# Editing a nanobody against photoactive yellow protein

The target is photoactive yellow protein from Corallococcus: MESLDALIQRVDGMSELELDHLPLGMIQLDGQGRILKFNRTEASLARIQAREQIGKNFFYDVAPCTRVRQFFGLFQEGVREKKLYQTFGFVFRFAHGARHVAITLFYSDKTESVWVLVSDKKTPDAR

The starting binder is a nanobody: QVQLVESGGGLVQAGDSLRLSCAASGRTSSDLNSGWFRQALGKEREFVAVISSDGGSTYYTDSVKGRFTISRDNAKNTVYLQMNSLKPEDTAVYYCARSYLEPEDFGPDERDFNYWGQGTQVTVSS

The two are predicted to dock like this:
Amino acid sequence: MESLDALIQRVDGMSELELDHLPLGMIQLDGQGRILKFNRTEASLARIQAREQIGKNFFYDVAPCTRVRQFFGLFQEGVREKKLYQTFGFVFRFAHGARHVAITLFYSDKTESVWVLVSDKKTPDAR
Amino acid sequence: QVQLVESGGGLVQAGDSLRLSCAASGRTSSDLNSGWFRQALGKEREFVAVISSDGGSTYYTDSVKGRFTISRDNAKNTVYLQMNSLKPEDTAVYYCARSYLEPEDFGPDERDFNYWGQGTQVTVSS
Repeated sequence: MESLDALIQRVDGMSELELDHLPLGMIQLDGQGRILKFNRTEASLARIQAREQIGKNFFYDVAPCTRVRQFFGLFQEGVREKKLYQTFGFVFRFAHGARHVAITLFYSDKTESVWVLVSDKKTPDAR
Repeated sequence: QVQLVESGGGLVQAGDSLRLSCAASGRTSSDLNSGWFRQALGKEREFVAVISSDGGSTYYTDSVKGRFTISRDNAKNTVYLQMNSLKPEDTAVYYCARSYLEPEDFGPDERDFNYWGQGTQVTVSS
């Protein structure tokens, strides 16, 4: 898989089909946290339907566990500053078990949106 | 949905040891990252220690390194703070907290924790 730096340069131009074939979770949020895109990789790992998430608020409707300073706070600051590229560890809890993930938040000037990249912490990121 | 209850606080003399416990209940409680914070009278709440959900990573504020040890027993859904060589400046209400964030090597901010206990008083007399 390409490096995170390479991936973030082209995500805005990727179709939903291309996003669905990536080996990591990809979620695009508008400046208010509403879900614009939600790829099938993440939907499958979370055992939810991607289509049903579009238009919901990620922080209030889908993943309230993310309402902490080093997730939602970074998002809010990133949107305000129009600058965000941060990676950190997080734990998503589901009925079927826990997912220990690396979260990357990236603000795109081109689309005025924030990408949430979700990868497993089995191996360190290439960067 | 996660409930945290601290116990083990009390009045001790300088140099004594004390062990705090934080029992957690609820559907998602046993595998969260856990920490201890404290608040002395008239001061802001400050970070003390954090432990990862699997117990593999721990971090401490500088003033307690070497004296305090955080540990966990996931079978009992309980996190402990062993406090040795207590000093009057350790006097505070101690709060346990849980977070979905993985711990980092710099002290966590209290705003990074999702769930909080009610607190237990520790008083260290000189």

Numbering is sequential along each chain and follows no antibody scheme. The target site combines strand residues (Phe88 to Val91, Arg93, Ala98 and His100) with helical Cys65 and loop residues Val68, Arg69, Gln70 and Lys121. The nanobody meets it mainly through its third binding loop, CDR3, with help from the first, CDR1.

All structures and binding outcomes here are computed predictions, not measurements.

## Step 1. Positions 28, 101, 102 and 109

The binder's edits are threonine 28 to isoleucine, leucine 101 to tyrosine, glutamate 102 to proline and aspartate 109 to valine. Thr28 grazes target Arg93, Leu101 nestles among target Val68, Gln70, Phe88 and Phe90, Glu102 hydrogen-bonds to target Gly89 and His100, and Asp109 forms a salt bridge with target Arg69.

In the prediction, this variant seems to bind far less strongly than the starting design, which remains the current lead. No reliable pose emerges. Proline lacks an amide hydrogen and might disrupt backbone pairing with target Gly89, though any of the edits could contribute.

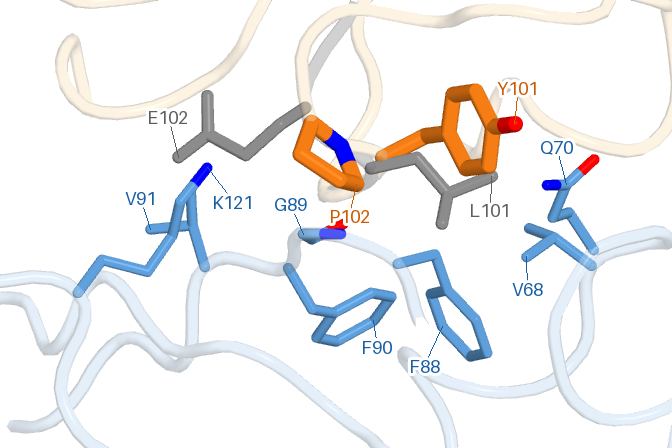
Leucine 101 to tyrosine and glutamate 102 to proline are overlaid on the earlier pose, with old side chains gray, new ones orange and target residues, including Phe88, Gly89 and Phe90, blue. Here and below, any dashes link polar atoms that lie close in one sampled model; the discussion ignores those that don't recur across predictions.

## Step 2. Positions 53 and 113

This step changes serine 53 to tryptophan and phenylalanine 113 to tyrosine. Ser53, in CDR2, brushes target His100, while Phe113, in CDR3, has no stable contact.

Here is what the pair does: it sharply lowers predicted affinity. The binder cannot be placed with confidence, and the sparse original contacts do not explain why.

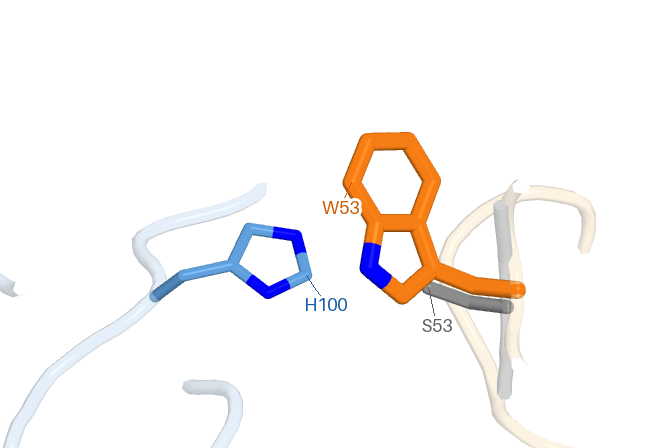
Serine 53 to tryptophan is shown beside target His100.

## Step 3. Positions 33 and 109

The edits are asparagine 33 to histidine and aspartate 109 to serine. Asn33, in CDR1, skims target Val91, and Asp109 pairs with target Arg69.

This binder is predicted to underperform the current lead by a wide margin. Its pose is uncertain. Neutral serine cannot keep the salt bridge, which may account for part of the loss.

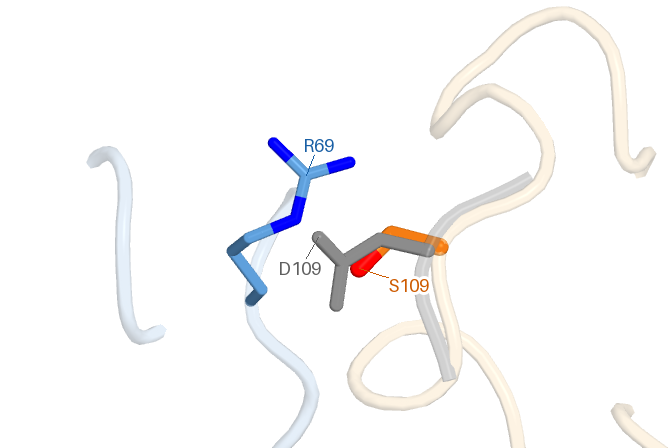
Aspartate 109 to serine is overlaid on the earlier pose near target Arg69.

## Step 4. Positions 32, 102, 110 and 111

This variant changes leucine 32 to tyrosine, glutamate 102 to aspartate, glutamate 110 to asparagine and arginine 111 to glutamate. Leu32 grazes target Arg93, Glu102 bonds to target Gly89 and His100, and Glu110 has no regular partner. Arg111 pairs backbone to backbone with target Arg69, bringing like charges close.

The computed result is a large loss of binding relative to the current lead. No dependable pose appears. The shorter Asp102 may fail to reach target His100, but its effect is not isolated.

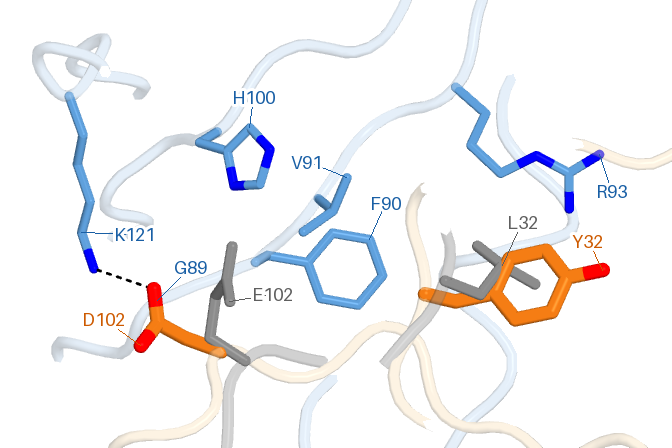
Glutamate 102 to aspartate and leucine 32 to tyrosine appear with target Gly89, Arg93 and His100.

## Step 5. Positions 33, 100, 102 and 113

The edits are asparagine 33 to threonine, tyrosine 100 to leucine, glutamate 102 to phenylalanine and phenylalanine 113 to leucine. Binder Tyr100 lies against target Cys65, Phe90 and Arg93 and shares a backbone hydrogen bond with target Val91. Glu102 holds target Gly89 and His100, while Asn33 and Phe113 make little or no contact.

Judged against the current lead, the set confers greatly diminished predicted binding. The complex is unresolved. Removing both an aromatic ring and a carboxylate plausibly weakens the fit along the target strand.

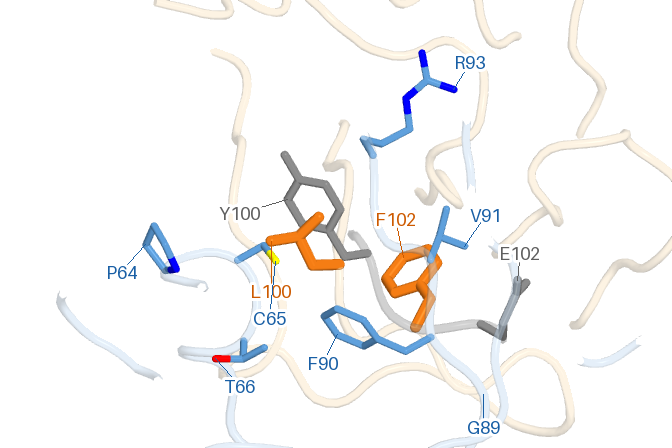
Tyrosine 100 to leucine and glutamate 102 to phenylalanine are overlaid on the earlier pose near target Cys65, Gly89 and Phe90.

## Step 6. Positions 33 and 53

This step combines asparagine 33 to threonine with serine 53 to tryptophan. The old residues only brush target Val91 and His100, respectively.

Incorporating the pair is expected to boost affinity, and both edits carry forward. Trp53 rests against target His100, while Thr33 has no lasting contact. The broad indole ring probably supplies packing that serine cannot. Each edit has already appeared in a losing combination, however, so context seems to matter and neither earns sole credit.

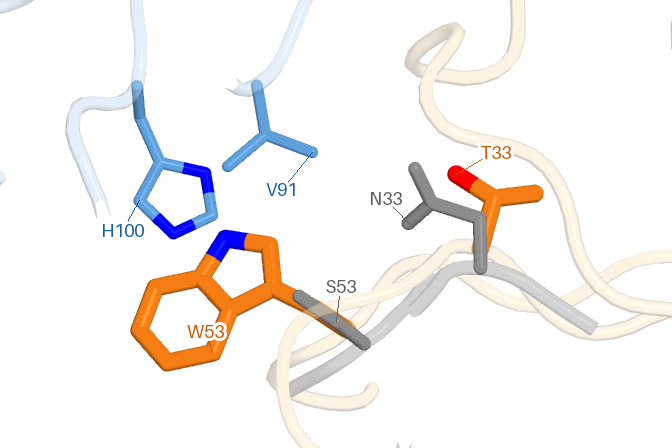
Serine 53 to tryptophan and asparagine 33 to threonine appear with target Val91 and His100.

## Step 7. Positions 33, 53, 103 and 107

The edits are threonine 33 to asparagine, tryptophan 53 to serine, proline 103 to alanine and glycine 107 to arginine. Only Trp53 has a consistent partner, target His100.

As modelled, the variant seems to bind much less strongly than the current lead. It has no trustworthy pose. Undoing step 6 probably contributes, and the other edits may reshape CDR3.

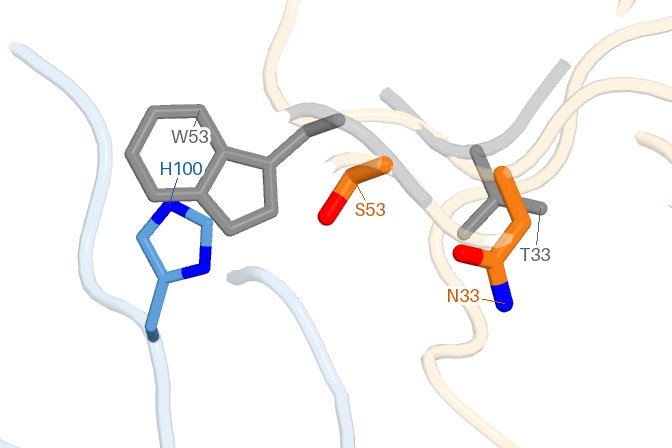
Tryptophan 53 to serine and threonine 33 to asparagine appear with target His100.

## Step 8. Position 112

The single edit is aspartate 112 to tryptophan. Asp112, in CDR3, hydrogen-bonds to the backbone of target Arg69 and Gln70 and forms a salt bridge with that arginine.

This edit lowers predicted affinity steeply, leaving no credible pose. The target loop likely needs a compact hydrogen-bond acceptor here, a role that bulky tryptophan cannot fill.

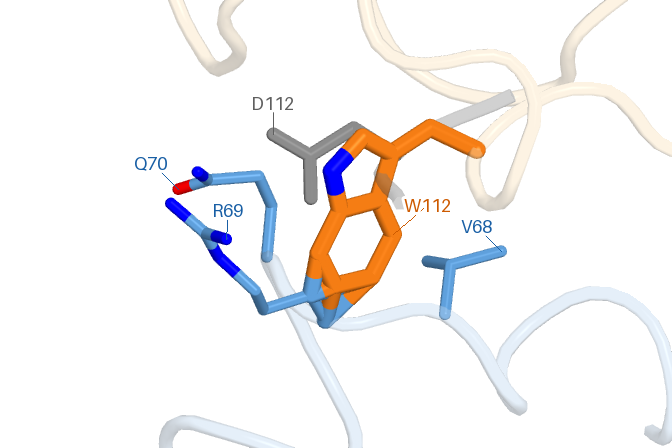
Aspartate 112 to tryptophan is shown with target Val68, Arg69 and Gln70.

## Step 9. Positions 100 and 112

The binder's edits are tyrosine 100 to histidine and aspartate 112 to leucine. Tyr100 now sits against target Cys65, Phe90 and Val91, and Asp112 grips target Arg69 and Gln70.

The edited binder is predicted to fall far short of the current lead. Its placement is uncertain. Leucine resembles aspartate in size but cannot make its polar bonds, and the smaller ring at binder position 100 may also cost packing.

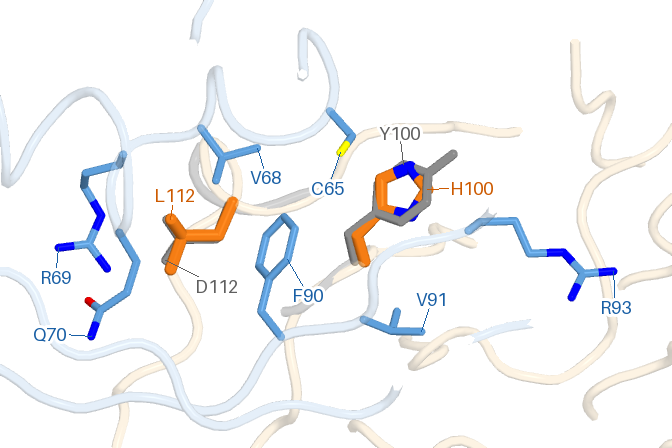
Tyrosine 100 to histidine and aspartate 112 to leucine are overlaid on the earlier pose near target Arg69, Gln70 and Phe90.

## Step 10. Positions 28, 101, 104 and 109

This step changes threonine 28 to aspartate, leucine 101 to isoleucine, glutamate 104 to methionine and aspartate 109 to asparagine. Thr28 leans on target Arg93, Leu101 contacts target Val68, Gln70, Phe88 and Phe90, and Asp109 pairs with target Arg69. Glu104 has no stable partner.

The result for predicted binding is a loss relative to the current lead. Ile101 keeps leucine's neighbours, Asp28 meets target Ala98, and Met104 reaches target Phe88. Asn109 touches target Arg69 without a salt bridge. Elsewhere, binder Asp31 loses its salt bridge to target Arg93, and Asp112 its bond to the backbone of target Arg69. The lost polar interactions apparently outweigh the new packing.

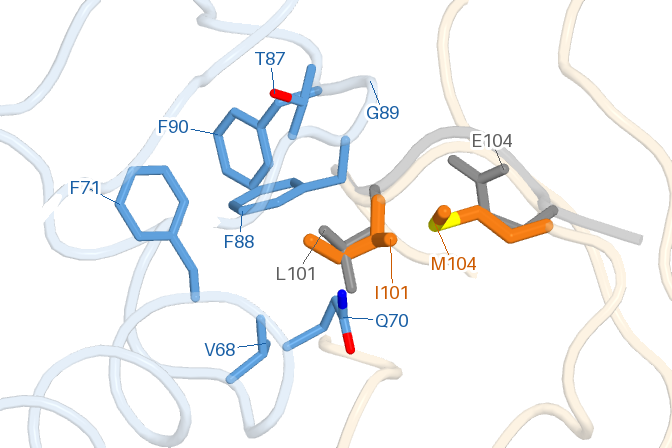
Leucine 101 to isoleucine and glutamate 104 to methionine appear with target Val68, Gln70, Phe88 and Phe90.

## Step 11. Positions 27 and 112

The edits are arginine 27 to tyrosine and aspartate 112 to serine. The backbone of Arg27, in CDR1, bonds to target Arg93, while Asp112 holds target Arg69 and Gln70.

Against the current lead, the pair confers much weaker computed binding. No firm pose results. Serine is polar but perhaps too short to replace aspartate, and it lacks the charge. Tyr27 may share the blame.

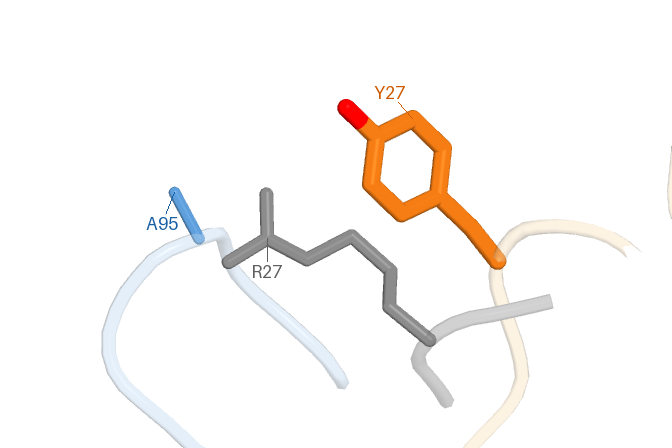
Arginine 27 to tyrosine is overlaid on the earlier pose near target Ala95.

## Step 12. Positions 53 and 102

This variant changes tryptophan 53 to serine and glutamate 102 to aspartate. Both old residues contact target His100. Glu102 also engages target Gly89 and Phe90 and forms a salt bridge with target Lys121.

Incorporating these edits is expected to reduce affinity greatly. Asp102 keeps its bonds to target Gly89 and Lys121 but loses Phe90 and His100, and Ser53 only grazes that histidine. Charge alone thus seems insufficient when both side chains are shortened.

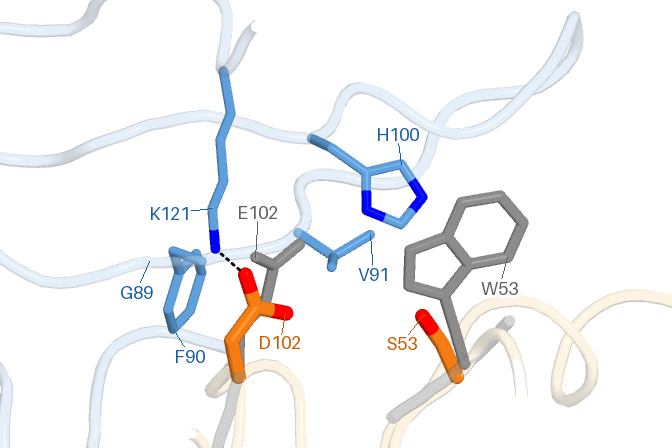
Glutamate 102 to aspartate and tryptophan 53 to serine appear with target Gly89, His100 and Lys121.

## Step 13. Positions 104 and 106

The edits are glutamate 104 to aspartate and phenylalanine 106 to tyrosine. Neither original CDR3 residue touches the target consistently.

The prediction suggests that this variant binds more strongly than the current lead, and both edits are kept. Tyr106 brushes target Gln70, Asp104 finds no steady partner, and binder Thr28 loses its packing against target Arg93. These contacts do not explain the gain.

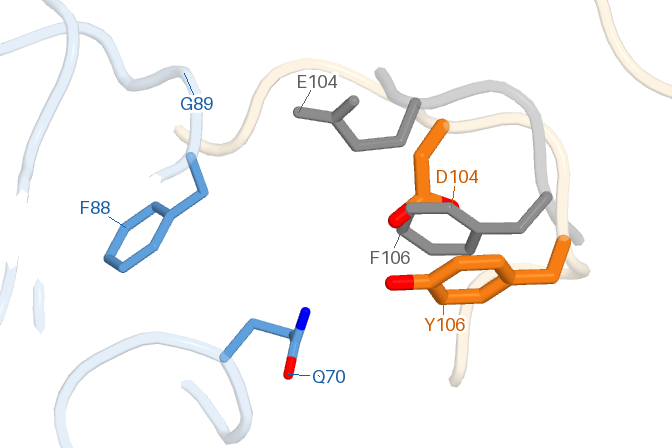
Phenylalanine 106 to tyrosine and glutamate 104 to aspartate appear with target Gln70, Phe88 and Gly89.

## Step 14. Positions 34, 107, 110 and 113

This step changes serine 34 to alanine in CDR1, with glycine 107 to leucine, glutamate 110 to proline and phenylalanine 113 to tyrosine in CDR3. None of the old residues has a lasting target contact.

Together the edits raise predicted affinity, and all carry forward. Leu107 skims target Gln70 and Tyr113 skims target Val68, while binder Glu102 gains packing against target Phe90 and His100. Removing a glycine and adding a proline may stiffen CDR3 in a useful shape, though no edit is tested alone.

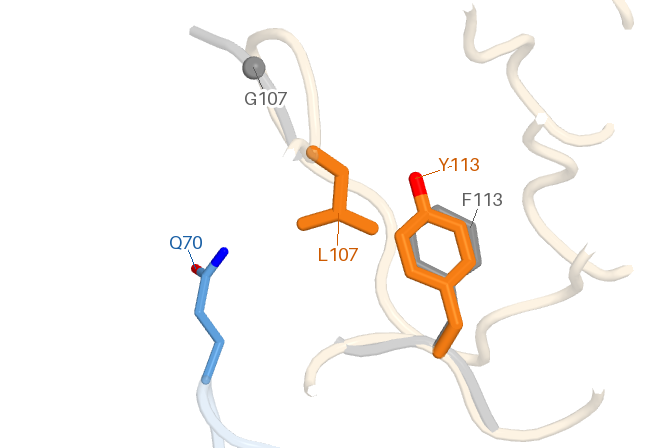
Glycine 107 to leucine and phenylalanine 113 to tyrosine appear near target Gln70, with the old binder overlaid on the new pose.

## Step 15. Position 111

The single edit is arginine 111 to leucine. Arg111 lies against target Arg69, also positively charged, and their backbones share a hydrogen bond.

This binder is predicted to outbind the current lead and takes its place. Leu111 preserves both the backbone bond and the packing, so the likely benefit is relief of charge repulsion. Glutamate also removes the positive charge in step 4, but the accompanying edits obscure its effect.

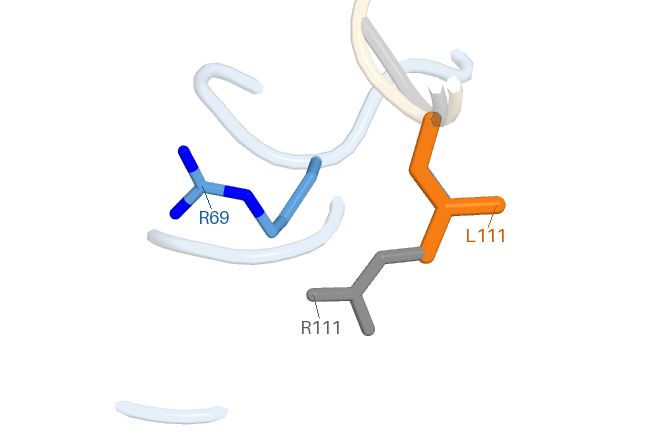
Arginine 111 to leucine is shown beside target Arg69.

## Step 16. Positions 53, 102, 108 and 111

The edits are tryptophan 53 to serine, glutamate 102 to proline, proline 108 to glycine and leucine 111 to arginine. Trp53 touches target His100, Glu102 engages target Gly89, Phe90, His100 and Lys121, and Leu111 meets target Arg69. Pro108 has no regular partner.

The modelled result is a large loss of binding relative to the current lead, with no reliable pose. Weaker strand pairing, lost contact with target His100 and renewed repulsion could all contribute.

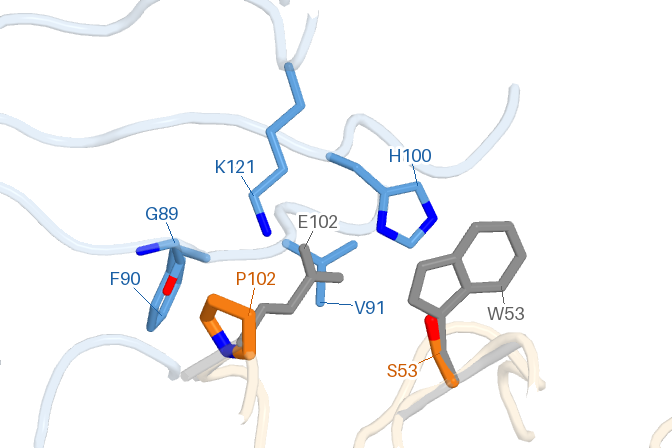
Glutamate 102 to proline and tryptophan 53 to serine are overlaid on the earlier pose near target Gly89, His100 and Lys121.

## What the target wants from a binder

The best design overall comes from step 15: QVQLVESGGGLVQAGDSLRLSCAASGRTSSDLTAGWFRQALGKEREFVAVISWDGGSTYYTDSVKGRFTISRDNAKNTVYLQMNSLKPEDTAVYYCARSYLEPDDYLPDPLDYNYWGQGTQVTVSS

It carries Thr33, Ala34, Trp53, Asp104, Tyr106, Leu107, Pro110, Leu111 and Tyr113. Its interface is confidently modelled, and its predicted binding is far better than the starting design's.

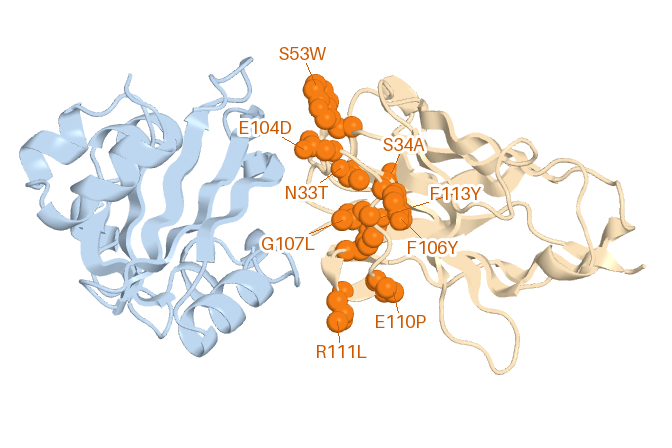
The final complex shows the target in pale blue and the binder in pale orange, with side chains that differ from the start as orange spheres.

Along the target strand, the predictions favor an aromatic Tyr100, a hydrophobic Leu101 and a long, acidic Glu102 in the binder, with backbone bonds to target Val91 and Gly89. Binder Trp53, introduced alongside Thr33, adds a broad ring against target His100, and acidic Asp31 pairs with target Arg93.

Around target Arg69 and Gln70, they favor an acid at binder position 109, uncharged leucine at 111 and aspartate at 112. In the final model Asp109 supplies the salt bridge, while Asp112 hydrogen-bonds to the target loop.

The predictions disfavor replacing binder Asp112 or Glu102, neutralizing Asp109 and placing positive charge beside target Arg69. Only binder positions 111 and 112 are tested alone, so the other preferences rest on modelled contacts and combined edits.